# Substitutions in an antibody Fv against a bacterial diamine N-acetyltransferase

The starting design is an antibody Fv that sits with CDR-H3 reaching between a target loop and a nearby helix, and with its light chain against the same loop.

Target: MLLRDEVLVRLAAEEDIPRLAELLALLFAQEADFRPDRKRQESGLRRILEEPKVGRIYCALSGTRIVGMASLLFTVSTAEGGAAGWLEDMIVDPRWRGRGIGERLLQEVIQGARAASCRRLTLLTDGANAAAIRFYSRAGFLPSAMIPLRLPL

Starting Fv: VH: EVQLVESGGGLVQPGGSLRLSCAASGFTNNDIYTHWVRQAPGKGLEWVASILPVVDKIYYADSVKGRFTISADTSKNTAYLQMNSLRAEDTAVYYCARDDTGPYDDGGGREIYWGQGTLVTVSS VL: DIQMTQSPSSLSASVGDRVTITCRASQDIGSYLAWYQQKPGKAPKLLIYSANILQSGVPSRFSGSRSGTDFTLTISSLQPEDFATYYCQQDYSDDDPWTFGQGTKVEIK

Predicted complex (target, then binder):
């Protein structure tokens, strides 16, 4: 049993951007060196919405209020010979946590990746975040031996 | 272990001021609300104020708006309730509470924690 | 603003009784209602969240239900440790994150 009968998940639209940026601020505030920039976050959201082949943004609503989000971004995998998906920006408003909204968002991302013919769905999470790892493992995600390396440009 | 400890309660005359503190330790999330809830002797629970410091969201009950100010110092993991213009009806045990439930539905339920409360008595 | 009206304000019951407490929201809050138990001198303890989901570690004799804006807490067979005051609480509103009902005191008969 995932959600109560009053939560809808849909694709985001342009008018949702201010609220989605508020949710992203919660997510990014946990990073040690991150400095919030509302205009930069809104610009990133708009770029995804303007180009459907870049990705999808899912939002969960309680009534008219957006209470959670998740992003599905697309790449091409030469190893798979086709599309691959990345799960990004999974966040639920603190007041709506513990109610299955995260699970509902995850299932919509998985379904969206399948509908886009993605051969896999990848995410990154902090190795110390046991709650996230348990959550994604229940949905069938498997750990990777790969370590991400980042070069600032 | 997760703990919330309220302090700063005491006896004060009407019109006086007190500042309550809610010191937190052991919490895993920093994007969570702190709530103040009070309970007058023999009465029910009354929500007072809430703060989400990471995005500066603050809420007050109508009964305290303009007299009480909630704040937080995230570097000390402490929330504060500044109570001014105190009245006899503000006499209560003041609890702080936090909902440390993460965004992931991992089957662990809610992670709501309460302190043991601090008594505020407003009396001549 | 959302108001939560509990009934009854108190009740007397014997060990083994079935106890039902109701809570009505002044507007639609969906299933965003919690039930708390409080014993004298103690902080409240969460029993049920999202109207009908039992908190971890809470005995299965406790259950919750929703019909529209009416919410019910049921204790199927009252135990000695269940004599306490019970509160419903909404956590839906944009203006007041938490609103409590006035409480129901369950006393031994």

The loop runs from Met90 to Gly100, and the helix carries Ala131 to Arg138. Binder residues are prefixed H: (heavy) or L: (light) and numbered sequentially along each chain; target residues have no prefix. All structures and binding effects here, however plausible, are computed rather than measured. Each mutant is built on and compared with the incumbent, the best design so far.

## H:Tyr33Lys + H:Val54Ile + H:Thr101Asn

H:Tyr33 rests on Pro94 and Arg95, H:Val54 on Ala29, and H:Thr101 on Arg97. The mutant ranks far lower and has no reliable pose. Losing the aromatic ring against the loop may contribute, but the substitutions cannot be separated.

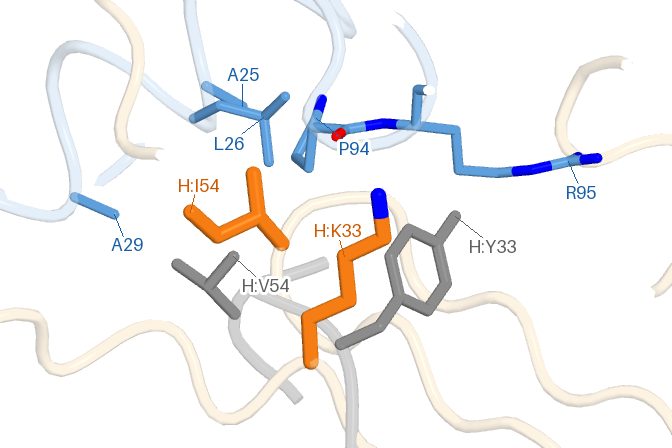
H:Val54Ile and H:Tyr33Lys overlaid on the incumbent's pose near Ala29, Pro94 and Arg95, with old side chains gray, new ones orange and target residues blue. Each close-up shows one of several predicted models, with close polar atoms joined by dashes; the description keeps to bonds found in a majority of the models.

## H:Leu52Trp + H:Tyr104Met + H:Gly107Met

H:Leu52 contacts Leu26, H:Tyr104 lies against Ala131, Ala132, Phe135 and Tyr136, and H:Gly107 grazes Arg138. Predicted binding is far weaker. No placement is convincing, perhaps because the helix loses its aromatic partner while the other positions gain bulk.

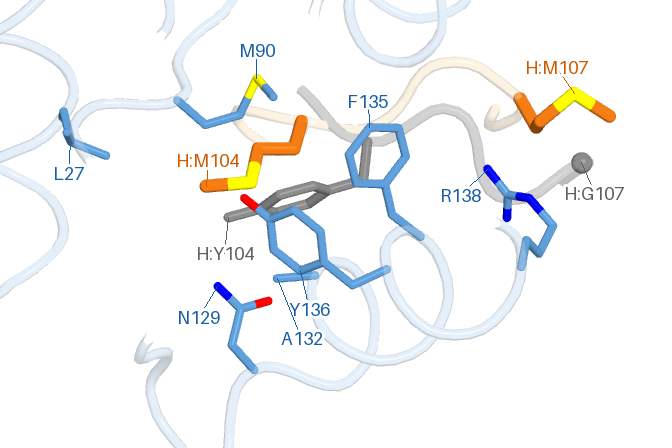
H:Tyr104Met and H:Gly107Met near Ala132, Phe135, Tyr136 and Arg138.

## L:Ile29Val

L:Ile29, in CDR-L1, has no lasting target contact. The ranking hardly changes, and the incumbent stays. Valine is equally uninvolved, although CDR-L3 contacts with Arg65 and Arg95 shift.

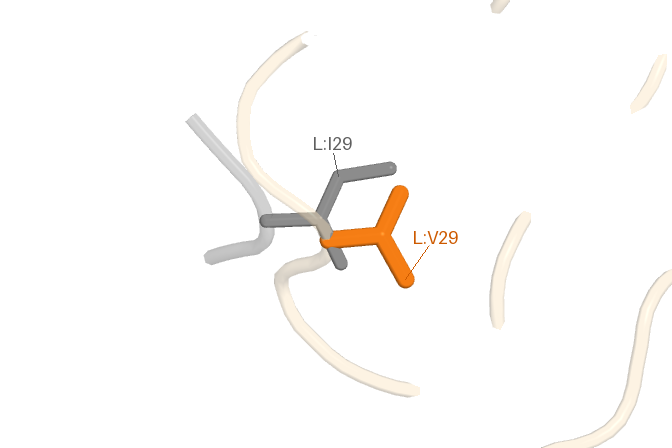
L:Ile29Val, with no target residue close enough to draw.

## H:Leu52Arg + H:Asp105Glu

H:Leu52 touches Leu26, while H:Asp105 hydrogen-bonds to the backbone of Gly100, Gly102 and Glu103 and, through its own backbone, to Arg138. This mutant heavily underperforms in silico. Its pose is uncertain; a charge facing nonpolar Leu26 is one possible cause.

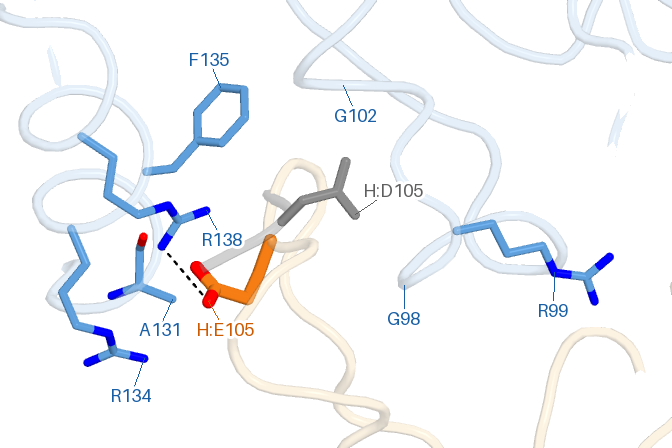
H:Asp105Glu near Gly98, Arg99, Gly102 and Arg138.

## L:Gly30Lys + L:Asp91His + L:Tyr92Glu

L:Gly30 makes no persistent contact, L:Asp91 forms a salt bridge with Arg99, and L:Tyr92 brushes Arg95 and Trp96. By the model, the mutant is much less likely to bind. It finds no dependable pose, possibly because Arg99 loses its acidic partner.

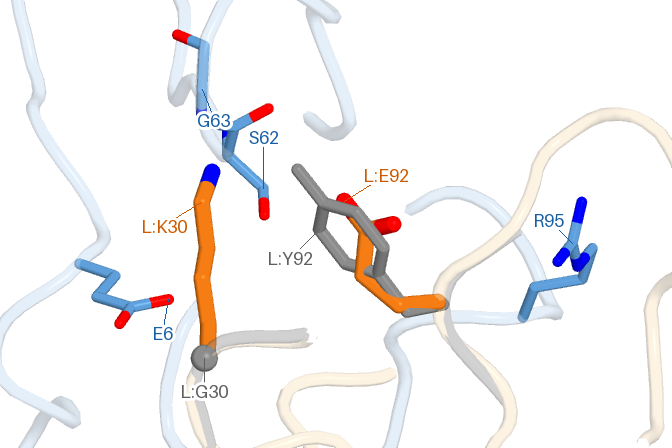
L:Tyr92Glu and L:Gly30Lys overlaid on the incumbent's pose near Glu6, Ser62 and Arg95.

## H:Pro103Met

H:Pro103, in CDR-H3, sits against Val92 and Arg97. The mutant is predicted to bind better and becomes the incumbent. Methionine keeps those contacts and reaches Met90 and Ile91, while H:Asp31 leaves Leu26. The longer, flexible side chain probably covers nonpolar surface that proline cannot reach.

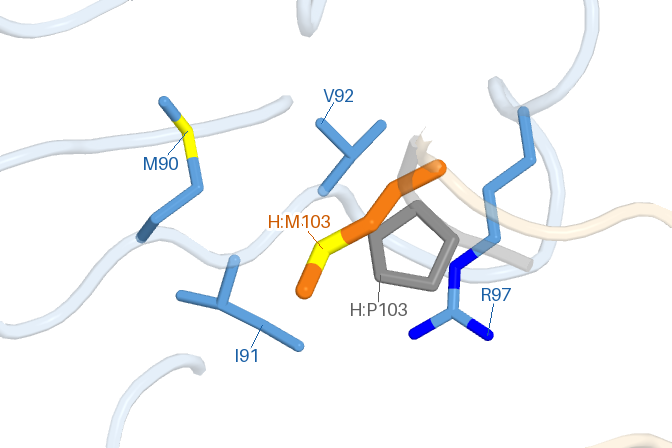
H:Pro103Met beside Met90, Ile91, Val92 and Arg97.

## H:Met103Pro + H:Arg110Leu

H:Met103 covers Met90, Ile91, Val92 and Arg97; H:Arg110 hydrogen-bonds to the Arg97 backbone, despite lying near the like-charged Arg99. Predicted binding is much weaker, with no trustworthy pose. Because the starting design docks with proline, H:Arg110Leu, which removes a hydrogen-bond donor, is the likely cause of the lost pose.

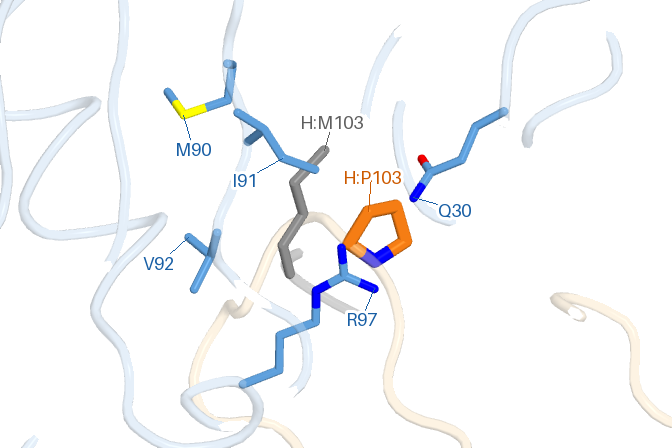
H:Met103Pro beside Met90, Ile91, Val92 and Arg97.

## H:Tyr33Glu + L:Asp94Asn + L:Pro97Asn

H:Tyr33 contacts Pro94 and Arg95, L:Asp94 pairs with Arg65, and L:Pro97 touches Arg95. The combination ranks far lower. No clear pose emerges, plausibly because packing around Arg95 and a salt bridge are disturbed together.

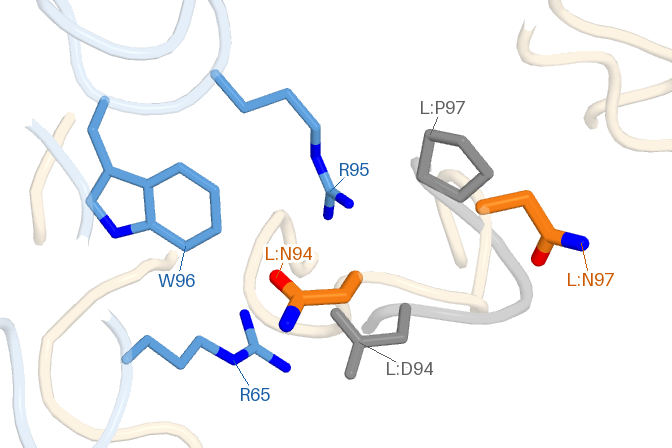
L:Asp94Asn and L:Pro97Asn overlaid on the incumbent's pose near Arg65, Arg95 and Trp96.

## H:Asp31Arg + H:Tyr104Phe + H:Asp105Leu

H:Asp31 forms a salt bridge with Arg97, H:Tyr104 lies along the helix, and H:Asp105 hydrogen-bonds to Gly100 and Arg138. The mutant is predicted to bind far worse and cannot be placed reliably. Repulsion between H:Arg31 and Arg97 is a candidate explanation, though untested alone.

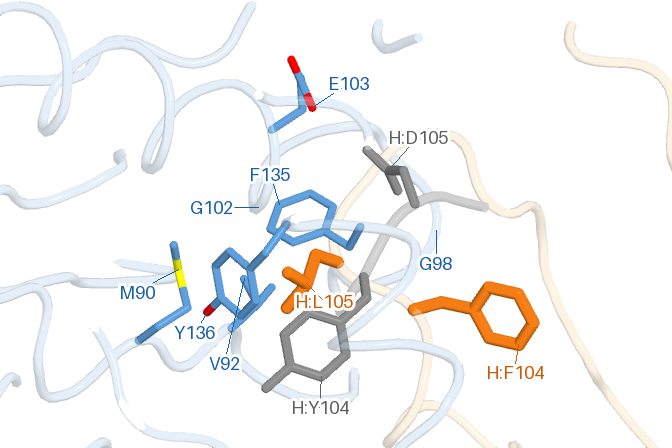
H:Asp105Leu and H:Tyr104Phe overlaid on the incumbent's pose near Gly98, Gly102, Phe135 and Tyr136.

## L:Asp96Thr

L:Asp96, in CDR-L3, does not consistently reach the target. Predicted binding is essentially unchanged, and the substitution is not kept. Threonine also stays clear, suggesting that this charge matters little.

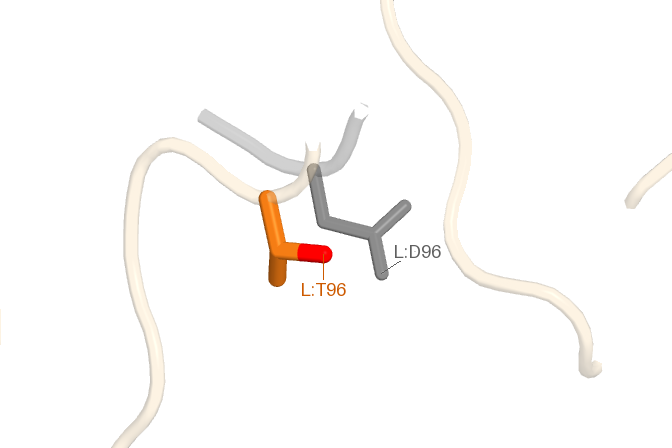
L:Asp96Thr, with no target residue within drawing range.

## L:Gly30Leu + L:Asp91Glu

L:Gly30 now skims Asp5, and L:Asp91 pairs with Arg99. The mutant outperforms the incumbent in silico and replaces it. L:Leu30 contacts Glu6, L:Glu91 keeps the salt bridge and adds a backbone hydrogen bond to Arg95, and L:Tyr32 gains Ser62. Extra packing with the charge pair preserved may explain the gain, which cannot be assigned to either substitution.

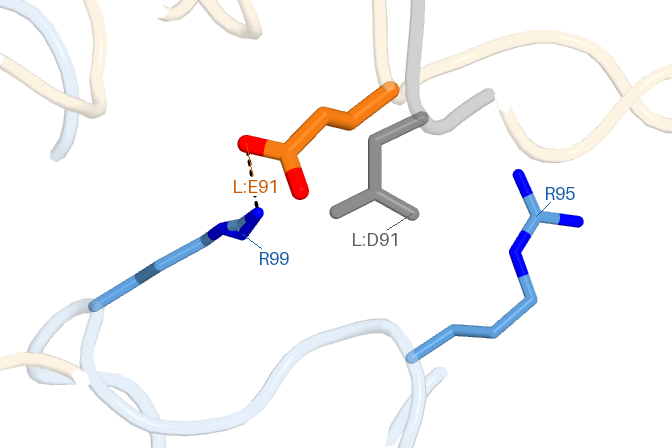
L:Asp91Glu beside Arg95 and Arg99.

## H:Val54Ile

H:Val54, in CDR-H2, only lightly touches Leu26 and Ala29. The mutant ranks level with the incumbent, which stays. Isoleucine settles against Ala29 and Gln30 without evident benefit. This tolerance points to H:Tyr33Lys or H:Thr101Asn as the problem in the earlier combination.

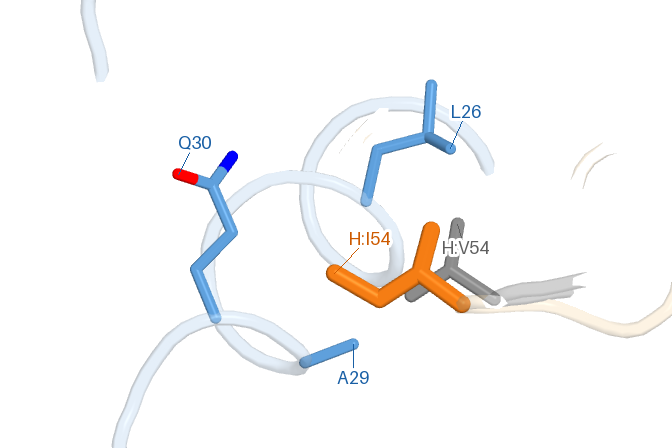
H:Val54Ile beside Leu26, Ala29 and Gln30.

## L:Tyr32Glu + L:Asp94Asn

L:Tyr32 contacts Leu3, Ser62, Trp96 and Arg99 and hydrogen-bonds to Ser62; L:Asp94 pairs with Arg65. Predicted binding is weaker. L:Glu32 keeps Trp96 and forms a salt bridge with Arg99 but loses Leu3 and Ser62, while L:Asn94 holds Arg65 by a hydrogen bond only. The new charge pair apparently cannot offset the combined losses.

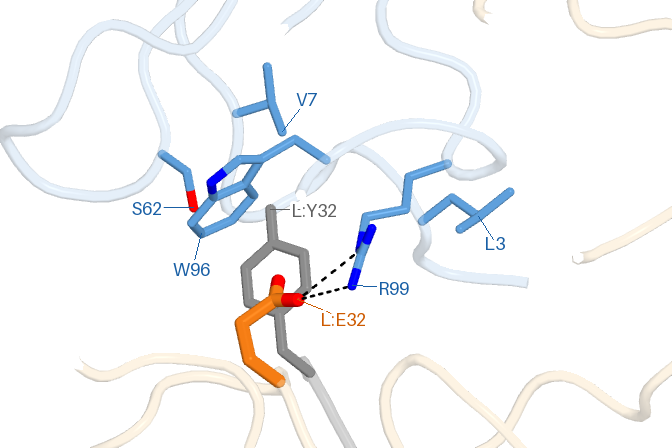
L:Tyr32Glu near Leu3, Ser62, Trp96 and Arg99.

## H:Asp105Arg

In this incumbent, H:Asp105 lies near the like-charged Glu103, and its backbone hydrogen-bonds to Arg138. By the model, the mutant is about as likely to bind, and it is not adopted. Arginine makes no stable contact, but H:Asp106 gains backbone hydrogen bonds with Gly98, Arg99 and Gly100. The neighbor seems to compensate, so aspartate appears dispensable at H:105.

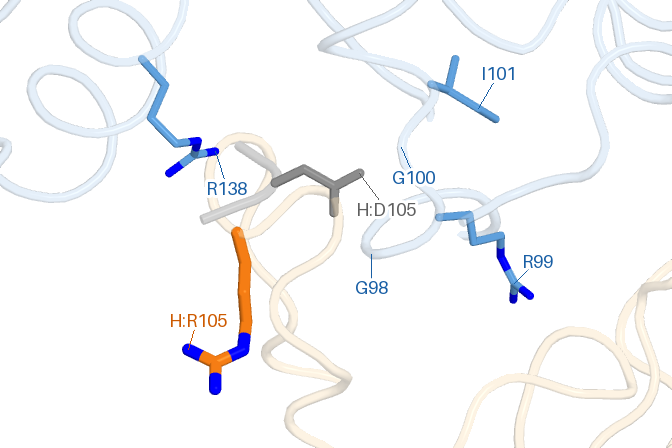
H:Asp105Arg near Gly98, Arg99, Gly100 and Arg138.

## L:Asn52Ser

L:Asn52, in CDR-L2, grazes Leu2. The ranking holds steady, and asparagine is retained. Serine touches Leu2 just as lightly, as suits an exchange of small polar residues at the rim.

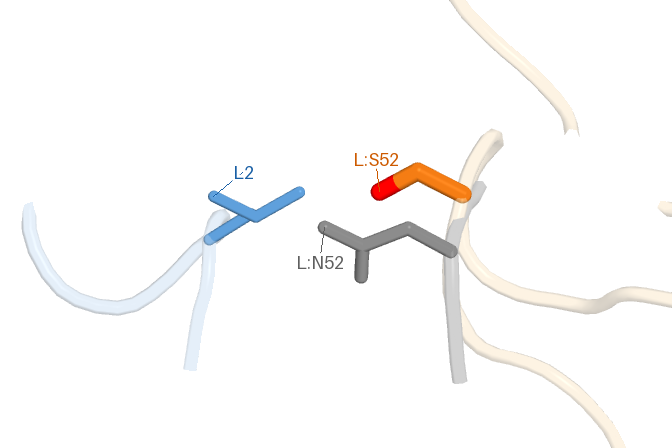
L:Asn52Ser beside Leu2.

## L:Tyr92Glu

L:Tyr92 rests on Arg65, and its backbone hydrogen-bonds to Arg65 and Arg95. The mutant matches the incumbent in silico and is not carried forward. Glutamate preserves the backbone bonds and trades packing for a salt bridge with Arg65, apparently an even exchange. L:Gly30Lys or L:Asp91His thus seems the likelier cause of the earlier lost pose.

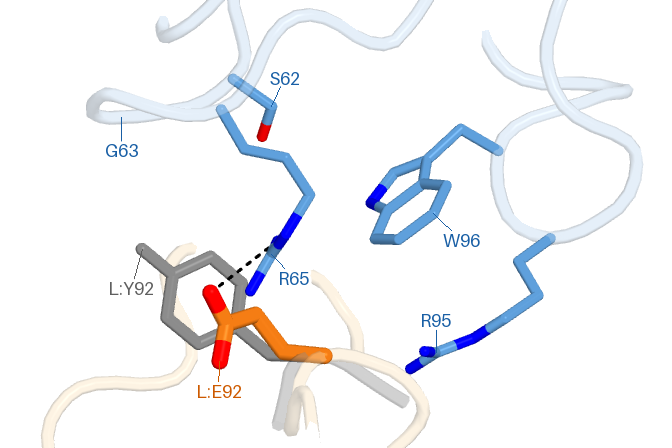
L:Tyr92Glu near Arg65, Arg95 and Trp96.

## H:Thr101Ser + H:Gly102Asp + L:Ile53Thr

H:Thr101 contacts Arg97, H:Gly102 brushes Arg97 and Gly98, and L:Ile53 has no regular partner. Predicted binding is stronger, and the mutant becomes the incumbent. H:Ser101 keeps Arg97, H:Asp102 bonds backbone to backbone with Gly98, and L:Thr53 touches Met1. H:Asp105 also engages Gly98, while H:Tyr104 loses Tyr136 but gains a backbone hydrogen bond to Arg138. CDR-H3 may fit the loop more closely, though no substitution is isolated.

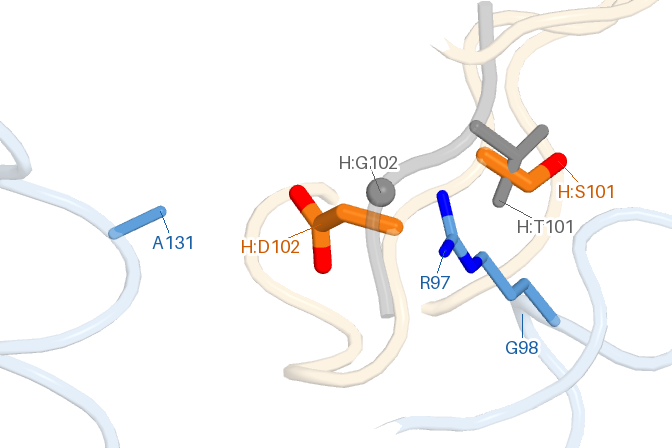
H:Thr101Ser and H:Gly102Asp near Arg97, Gly98 and Ala131.

## The resulting design

The best design overall carries H:Thr101Ser + H:Gly102Asp + H:Pro103Met + L:Gly30Leu + L:Ile53Thr + L:Asp91Glu. It ranks far higher than the start, and its interface is modelled with confidence.

Final Fv: VH: EVQLVESGGGLVQPGGSLRLSCAASGFTNNDIYTHWVRQAPGKGLEWVASILPVVDKIYYADSVKGRFTISADTSKNTAYLQMNSLRAEDTAVYYCARDDSDMYDDGGGREIYWGQGTLVTVSS VL: DIQMTQSPSSLSASVGDRVTITCRASQDILSYLAWYQQKPGKAPKLLIYSANTLQSGVPSRFSGSRSGTDFTLTISSLQPEDFATYYCQQEYSDDDPWTFGQGTKVEIK

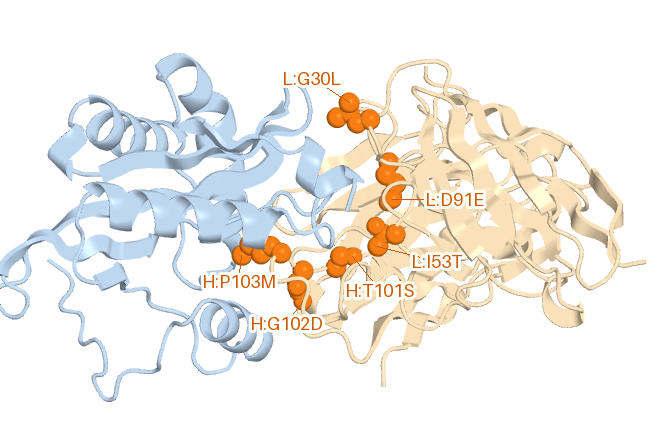
The whole final complex, with the target pale blue, the binder pale orange and side chains that differ from the start as orange spheres.

## What the target wants from a binder

The predictions favor close packing along the Met90–Gly100 loop. A long nonpolar side chain at H:103, against Met90, Ile91 and Val92, is the only gain shown in isolation. The best design keeps tyrosines at H:33 for Pro94 and Arg95, at L:32 for Trp96 and Arg99, and at H:104 for the helix. Acids at H:31, L:91, L:94 and H:106 meet Arg97, Arg99, Arg65 and Arg134, respectively, while H:Asp102 and H:Arg110 hydrogen-bond to the loop backbone.

The predictions disfavor replacing those tyrosines, removing the acids facing Arg97, Arg99 or Arg65, putting tryptophan or arginine at H:52, or making H:110 nonpolar, although all these changes come in combinations. The single substitutions tried at H:54, H:105, L:29, L:52, L:92 and L:96 are tolerated, but bring no predicted gain.